Designing a nanobody against a GFA family protein

The site on this GFA family protein from Thiosocius teredinicola poses a mixed chemical problem. Nonpolar side chains from its strands and proline-rich loops lie among glutamates, so a binder has to cover a greasy surface while living beside negative charge. The structures and outcomes here are all computed, with each substitution judged by how a model rates the predicted interface, and none is measured.

Target sequence: MPKQIIEGGCQCGAVRYVIEGEPIMAAICHCSTCRKANAAPAVAWAMFESGQVAFVAGQLKKYEASEEAIRGFCAECGTQISFEAEYLPGLIDITVGSFDKPESVQPSMHYWYSRHLSWAEFSDELPRYSEFPPVEQ

Starting nanobody: QVQLVESGGGLVQPGGRLRLSCAASGFTTEIYLEQWYRQSPGTERELVAAISYVGQRTDYGDSVKGRFTISRDNAKTTVYLEMNSLKPEDTATYYCSALARGGFYWGRGTQVTVSS

Computed backbone of the complex, before any changes:
């Protein structure tokens, strides 16, 4: 099958990436740390194997959000790009908002919905899971 | 049809050991990650251990580091959790999960009880 190519990067152009293949999953996260890190009510993520993602210009500045989690962002303009965690070894989340064509990926669920802001309602009918990883029931 | 089946749970004394197994079947796409979670009544599920196919990386919850080991059968479909130096607080239902295309899949769990 032909492989999907996703291109993206930060607002200023200093960091660029190319992703080969489809995401493993894509979701909207409502957790409080994603909210603070992105200064946004919720964040859309697409998850990939780390080897699917190649940075073709620049490199991310890293913030150790905890002993277990690292966020990558552009040092020049602040665009939040990546999330990696020890509990998801070998995997990387990329912000869908940093894709050149963010509609090329469709989130299929919400997680950490137990932390959602009451005034930031999404109108979709996607499953809403209270925590991560999503658990049915 | 996708299935994850846990086995190896049981009753054991403090300081004892157990080995849990998770057999995967019915997956037609790659499994990217397998994890063990545990849950006691009235609590949230807690990560115990994770193993990825890529790079053979592992991770452990803080409360089990140094005591538990996750591993994978190279012939493929089985993931193990070796549990040593078991404590009463390790008592829980242990669940296997797998990340494959589309999201996470779960087994039904196996009970581990640590008591004298």
């Amino acid at each position: 099958m032909p492989k999907q190519i996703i291109e993206g990067g930060c607002q200023c152009g200093a960091v660029r990436y190319v992703i080969e293949g489809e995401p493993i999953m894509a979701a909207i996260c409502h957790c409080s740390t994603c909210r603070k890190a992105n200064a946004a009510p919720a964040v859309a993520w697409a998850m990939f194997e780390s080897g699917q993602v190649a940075f073709v210009a620049g490199q991310l500045k890293k913030y150790e959000a905890s002993e277990e989690a690292i966020r990558g962002f552009c040092a020049e303009c602040g665009t939040q790009i990546s999330f990696e965690a020890e509990y998801l070894p070998g995997l990387i989340d990329i912000t869908v908002g940093s894709f050149d064509k963010p509609e090329s990926v469709q989130p299929s669920m919400h997680y950490w919905y137990s932390r959602h802001l009451s005034w930031a309602e999404f109108s979709d009918e996607l499953p809403r899971y209270s925590e991560f990883p999503p658990v049915e029931q | 049809q996708v299935q994850l089946v846990e086995s190896g749970g049981g009753l054991v004394q403090p300081g004892g050991r157990l080995r849990l197994s998770c057999a995967a079947s019915g997956f037609t796409t790659e499994i990217y990650l397998e994890q063990w979670y545990r849950q006691s009544p009235g609590t949230e599920r807690e990560l115990v251990a994770a193993i990825s196919y890529v790079g053979q990386r592992t991770d452990y919850g803080d409360s089990v580091k140094g005591r538990f080991t996750i591993s994978r059968d190279n012939a493929k479909t089985t993931v193990y959790l070796e549990m040593n130096s078991l404590k009463p607080e390790d008592t829980a239902t242990y669940y296997c999960s797998a990340l494959a295309r589309g999201g996470f899949y779960w087994g039904r769990g196996t009970q581990v009880t640590v008591s004298s």

Residues are numbered sequentially along each chain, without an antibody numbering scheme. Substitutions are always in the nanobody, and each mutant is compared with the template, the best design up to that point.

The first mutant combines Q35->Y in CDR1 with A50->Y in CDR2, and predicted binding is much weaker. In the template, Q35 hydrogen bonds to the backbone of target Y87, and A50 sits against target P89. The mutant cannot be placed reliably. Two aromatic rings may be too much bulk against this loop, though either could be responsible. The starting design remains the template.

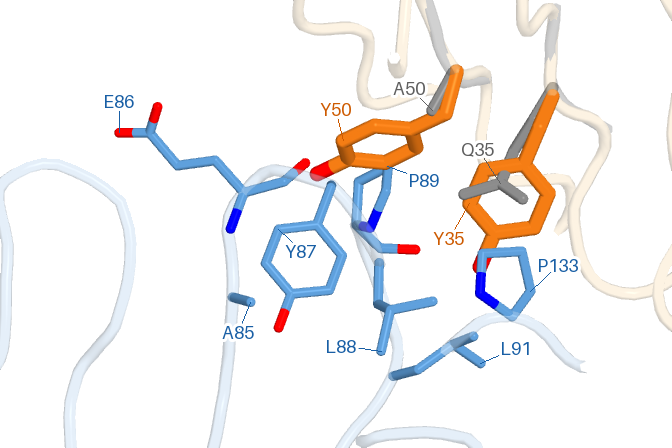
Q35->Y and A50->Y overlaid on the template's pose near target Y87, L88 and P89, with old side chains gray, new ones orange and target residues blue. In every panel, a dashed line is a polar contact in that particular model; a bond that most other predictions lack is treated as absent in the text.

Pairing E30->P in CDR1 with S52->N in CDR2 is predicted to be harmless, with no clear gain. Proline removes an acid near target E49 but forms no lasting contact itself. N52 keeps the serine's packing on target P89 and adds a hydrogen bond to the backbone of target Y87. Framework E44 also stops crowding target E131. These changes look favorable, yet bring no net benefit, and neither substitution is kept.

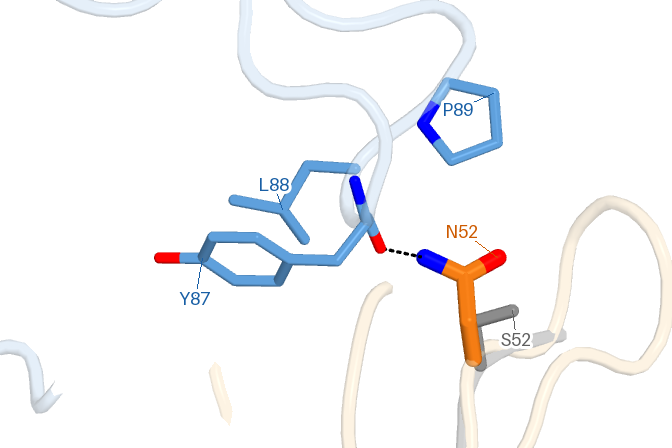
S52->N beside target Y87, L88 and P89, with the old binder overlaid on the new pose.

Y32->W in CDR1 is predicted to destabilize the complex severely. Tryptophan lies against target I24 and E49, as tyrosine does, but the nanobody shifts and its R101 loses a hydrogen bond to the backbone of target P23. The larger ring probably fits only by displacing the binder, so tyrosine stays.

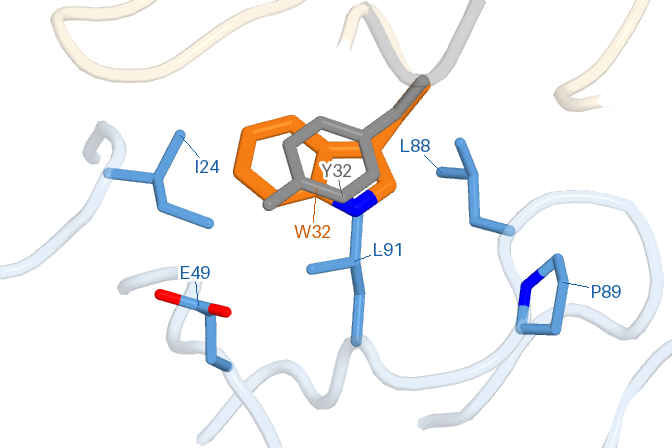
Y32->W near target I24 and E49, with the old binder overlaid on the new pose.

With L99->G in CDR3, the mutant underperforms badly in silico and is dropped. The leucine rests on target I24, and without it no dependable binding mode emerges. Glycine removes a hydrophobic contact and makes the backbone more flexible, and both could contribute.

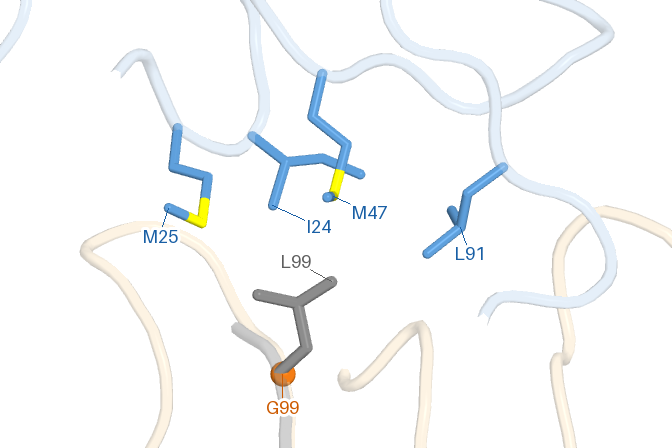
L99->G overlaid on the template's pose, near target I24, M25, M47 and L91.

G102->R, also in CDR3, leaves predicted binding about the same. This residue hydrogen bonds to target I24 backbone to backbone, and the bond survives while the arginine side chain finds no partner. A main-chain contact can be indifferent to the side chain, provided there is room. The template keeps glycine.

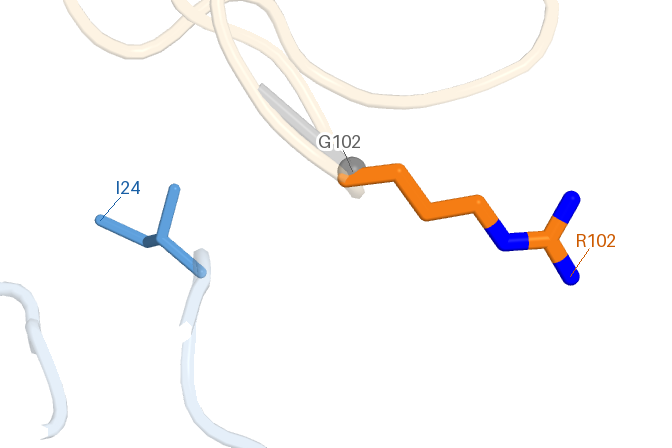
G102->R beside target I24.

A100->P in CDR3 is predicted to be helpful, and this mutant becomes the template. Alanine and proline both only graze target I24, so direct contact explains little, although R57 in CDR2 now also packs against target G90. Proline restricts backbone rotation, and it may hold CDR3 in a shape that presents its neighbors well to the target.

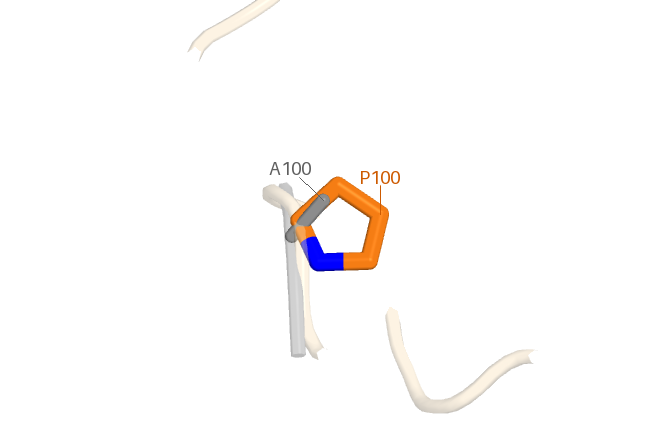
A100->P, with no target residue close enough to be drawn.

E34->M in CDR1 together with V54->A in CDR2 gives stronger predicted binding, and both are carried forward. Position 34 has no persistent target contact before or after, and alanine gives up the valine's faint touch on target E49. The contacts do not account for the gain. Shedding a negative charge might suit this acidic site, but the two effects cannot be separated.

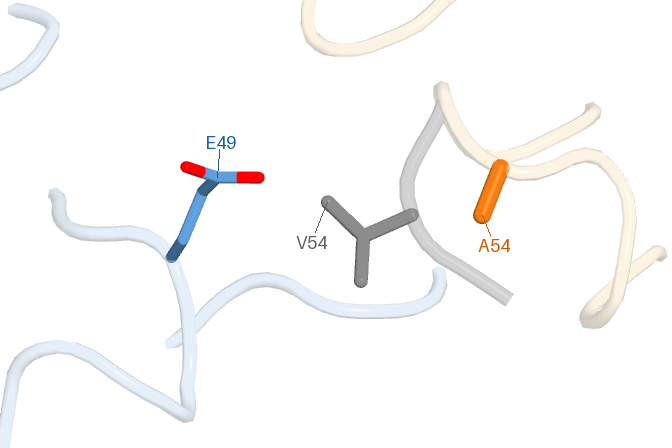
V54->A near target E49.

The mutant carrying R57->A in CDR2 and P100->A in CDR3 underperforms in silico and is set aside. A57 still meets target P89 but no longer reaches G90, while position 100 brushes target I24 as before. Lost packing or a looser CDR3 could be the cause, and this pair alone cannot say which.

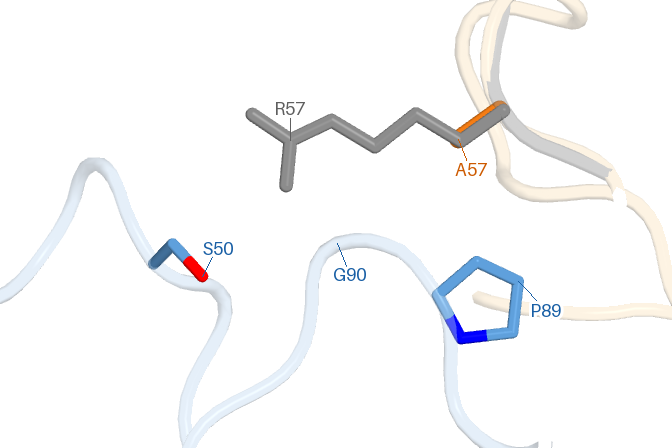
R57->A near target S50, P89 and G90.

R57->K makes no real difference to predicted binding. Lysine preserves the positive charge but only skims target P89 and G90, where arginine packs against them. Close packing at this position therefore seems dispensable. The template retains arginine.

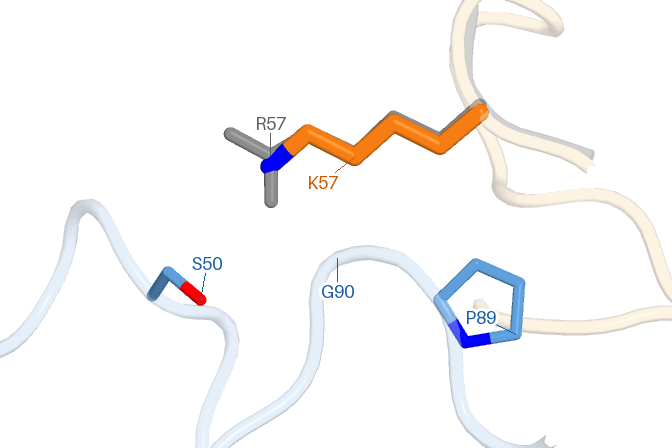
R57->K near target S50, P89 and G90.

P100->A on its own is predicted to be harmful. The marginal contact with target I24 is unchanged, which again suggests an effect on loop conformation. This reversion could also account for the earlier loss when it was paired with R57->A. Proline stays.

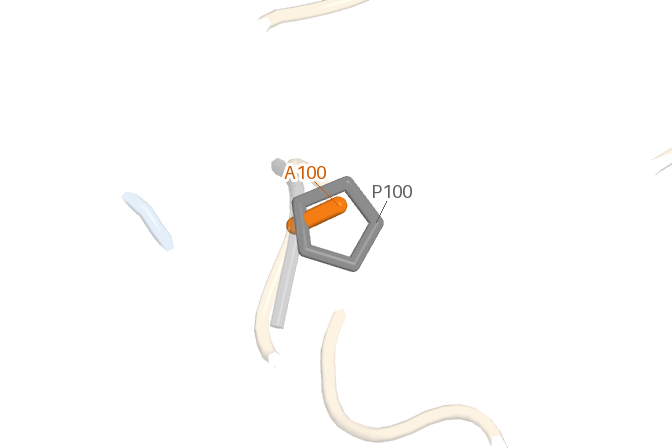
P100->A, with no target residue near enough to appear.

Combining S52->R in CDR2 with R101->E in CDR3 makes predicted binding far weaker. In the current template, R101 forms a salt bridge with target E22, hydrogen bonds to the backbone of target E22 and P23, and leans on target I24. Glutamate would turn that attraction into repulsion, while arginine at 52 would put a long, charged side chain where serine fits against target P89. No convincing pose is found, either change could be to blame, and both are discarded.

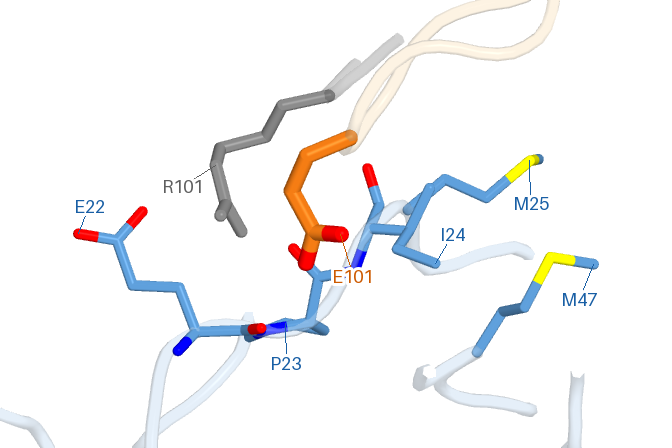
R101->E overlaid on the template's pose, near target E22, P23 and I24.

E30->K in CDR1 is predicted to stabilize the complex and joins the template. The glutamate sits close to the like charge of target E49, whereas lysine forms a salt bridge with it. The earlier proline mutant also removed this repulsion, without a net gain. That suggests the new attraction is what matters, although the proline came with a second substitution.

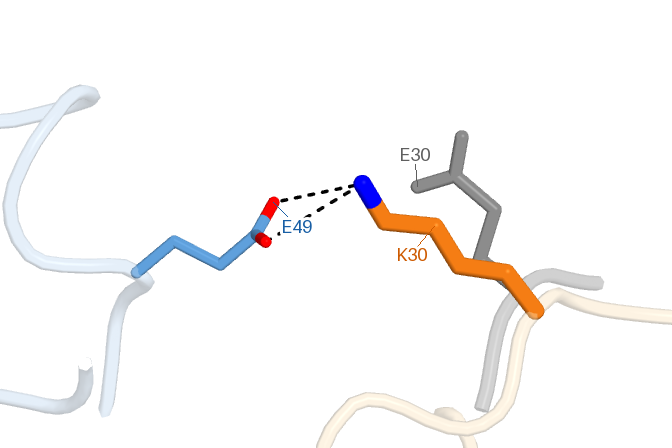
E30->K beside target E49.

Y53->N in CDR2 with F104->R in CDR3 is predicted to be very harmful, and neither is kept. Y53 has only a glancing contact with target E49, but F104 nestles among target M25, F132, P133 and P134. The mutant has no well-defined pose. Suspicion falls mainly on the loss of the phenylalanine, though the pair does not isolate it.

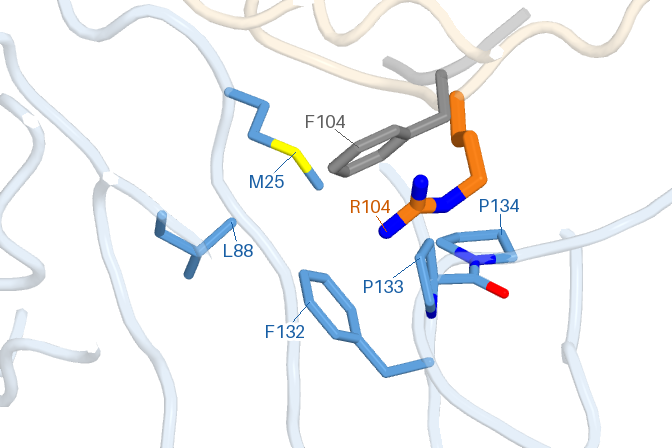
F104->R overlaid on the template's pose, among target M25, F132, P133 and P134.

The mutant with L33->F in CDR1 and R101->G in CDR3 underperforms by a wide margin in silico. L33 fits against target L88, P89 and L91, where a rigid ring may be too large. Glycine at 101 forfeits both the salt bridge to target E22 and the side-chain packing on target I24. With no credible placement for the mutant, the damage cannot be apportioned, and the template stands.

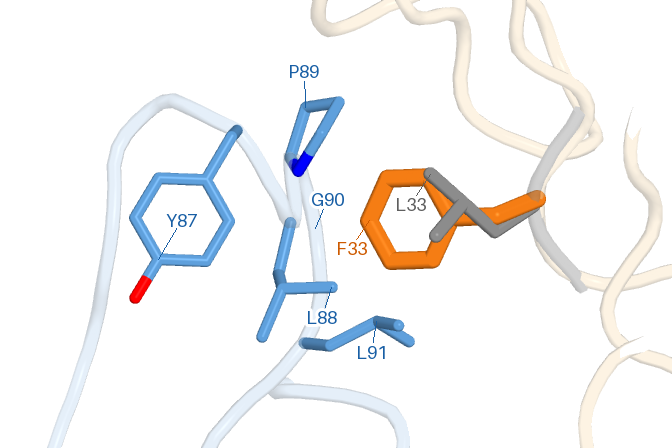
L33->F overlaid on the template's pose, near target L88, P89 and L91.

F104->R alone is predicted to destabilize the complex greatly, so phenylalanine is retained. Once more the nanobody cannot be positioned with confidence. Target M25, F132, P133 and P134 offer a nonpolar surface that suits an aromatic ring and probably cannot compensate for burying a charge. This substitution suffices to explain the earlier result with Y53->N, whose own effect remains unknown.

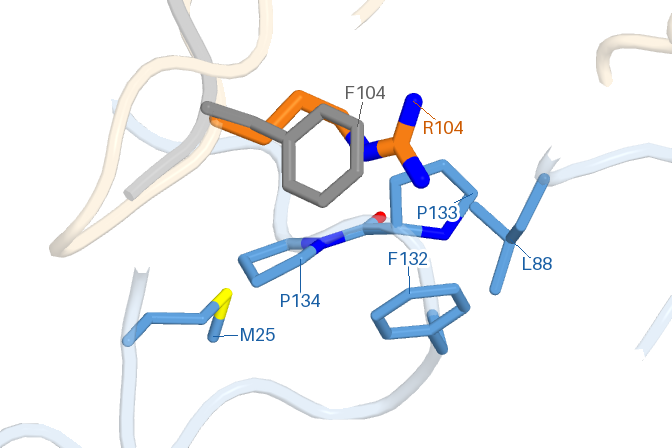
F104->R overlaid on the template's pose, with target M25, L88, F132, P133 and P134.

After S52->L in CDR2, predicted binding is much weaker. Leucine keeps the contact with target P89 and extends to target L91, but the binder's D59 no longer packs against target Y87. Since the similarly sized asparagine was tolerated in an earlier pair, size alone is an unlikely explanation. A branched, nonpolar side chain may sit poorly against this loop and disturb its neighbors. Serine stays.

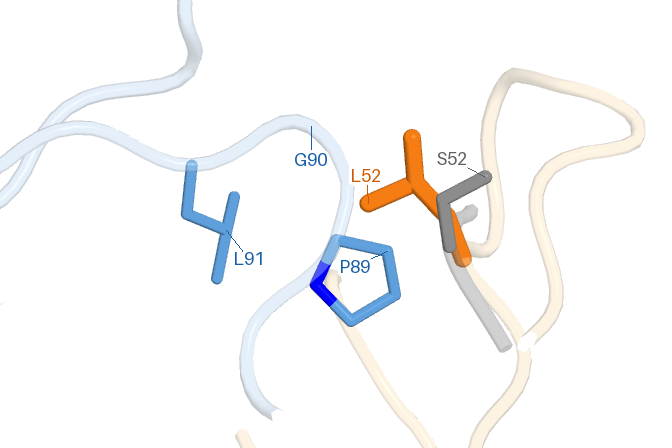
S52->L near target P89, G90 and L91.

R57->E is predicted to be harmless despite the charge reversal, but offers no advantage and is not adopted. At this stage the arginine packs only on target P89. Glutamate does the same and adds a hydrogen bond to the backbone of target G90. Taken with the lysine mutant, this suggests that charge matters little here, perhaps because the position faces uncharged residues.

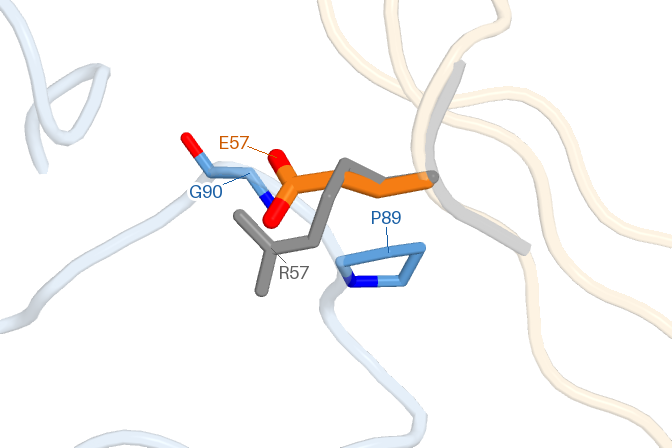
R57->E beside target P89 and G90.

K30->L in CDR1 plus L99->Y in CDR3 is predicted to be severely harmful, and the template is unchanged. Leucine at 30 cannot form the salt bridge to target E49, and tyrosine at 99 puts a larger ring where leucine meets target I24. No trustworthy pose results. Position 30 lacked that bridge in earlier templates too, so crowding at 99 is the likelier cause, though this is not isolated.

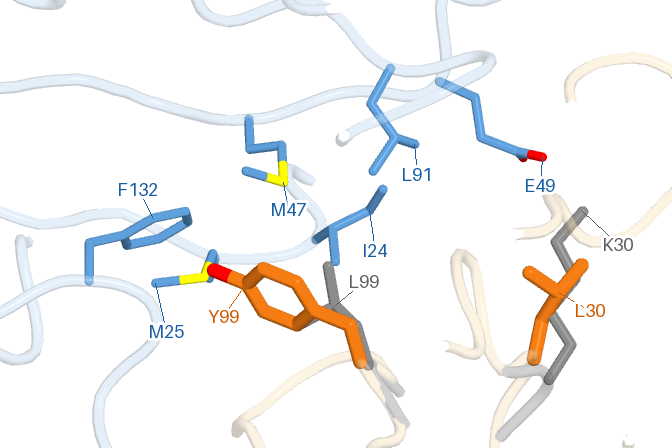
L99->Y and K30->L overlaid on the template's pose, near target I24, M25, M47 and E49.

The best design overall carries E30->K, E34->M, V54->A and A100->P. It far outperforms the starting nanobody in silico, and its interface is predicted with confidence.

Final nanobody: QVQLVESGGGLVQPGGRLRLSCAASGFTTKIYLMQWYRQSPGTERELVAAISYAGQRTDYGDSVKGRFTISRDNAKTTVYLEMNSLKPEDTATYYCSALPRGGFYWGRGTQVTVSS

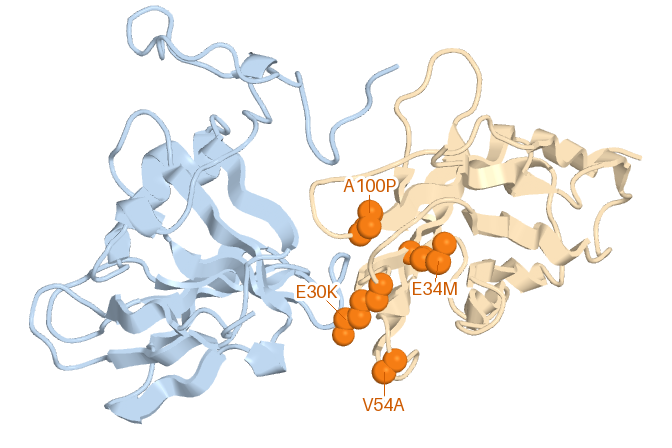
The whole final complex, with the target pale blue, the binder pale orange and the side chains that differ from the start as orange spheres.

For this target, the predictions favor closely fitted side chains over the nonpolar surface. The clearest cases are the binder's F104 against target M25 and the F132 to P134 stretch, and its L99 and Y32 against target I24. Framework Y37 and W106 also cover target P133, though neither was varied. The target loop from Y87 to L91 is met by the binder's L33, Q35, A50 and S52. Position 52 appears to prefer a small polar residue, while the evidence for the other three comes only from paired substitutions.

The predictions also favor positive charge where it directly meets a target acid: lysine at binder position 30 for E49 and, less certainly, arginine at 101 for E22. Proline is preferred at 100, probably for loop shape, and M34 and A54 are supported only as a pair. Binder positions 57 and 102 tolerate the charged residues tried there, without benefit. The changes to avoid are arginine at 104, glycine at 99, tryptophan at 32 and leucine at 52, and added bulk at 33, 35, 50 or 99 deserves caution.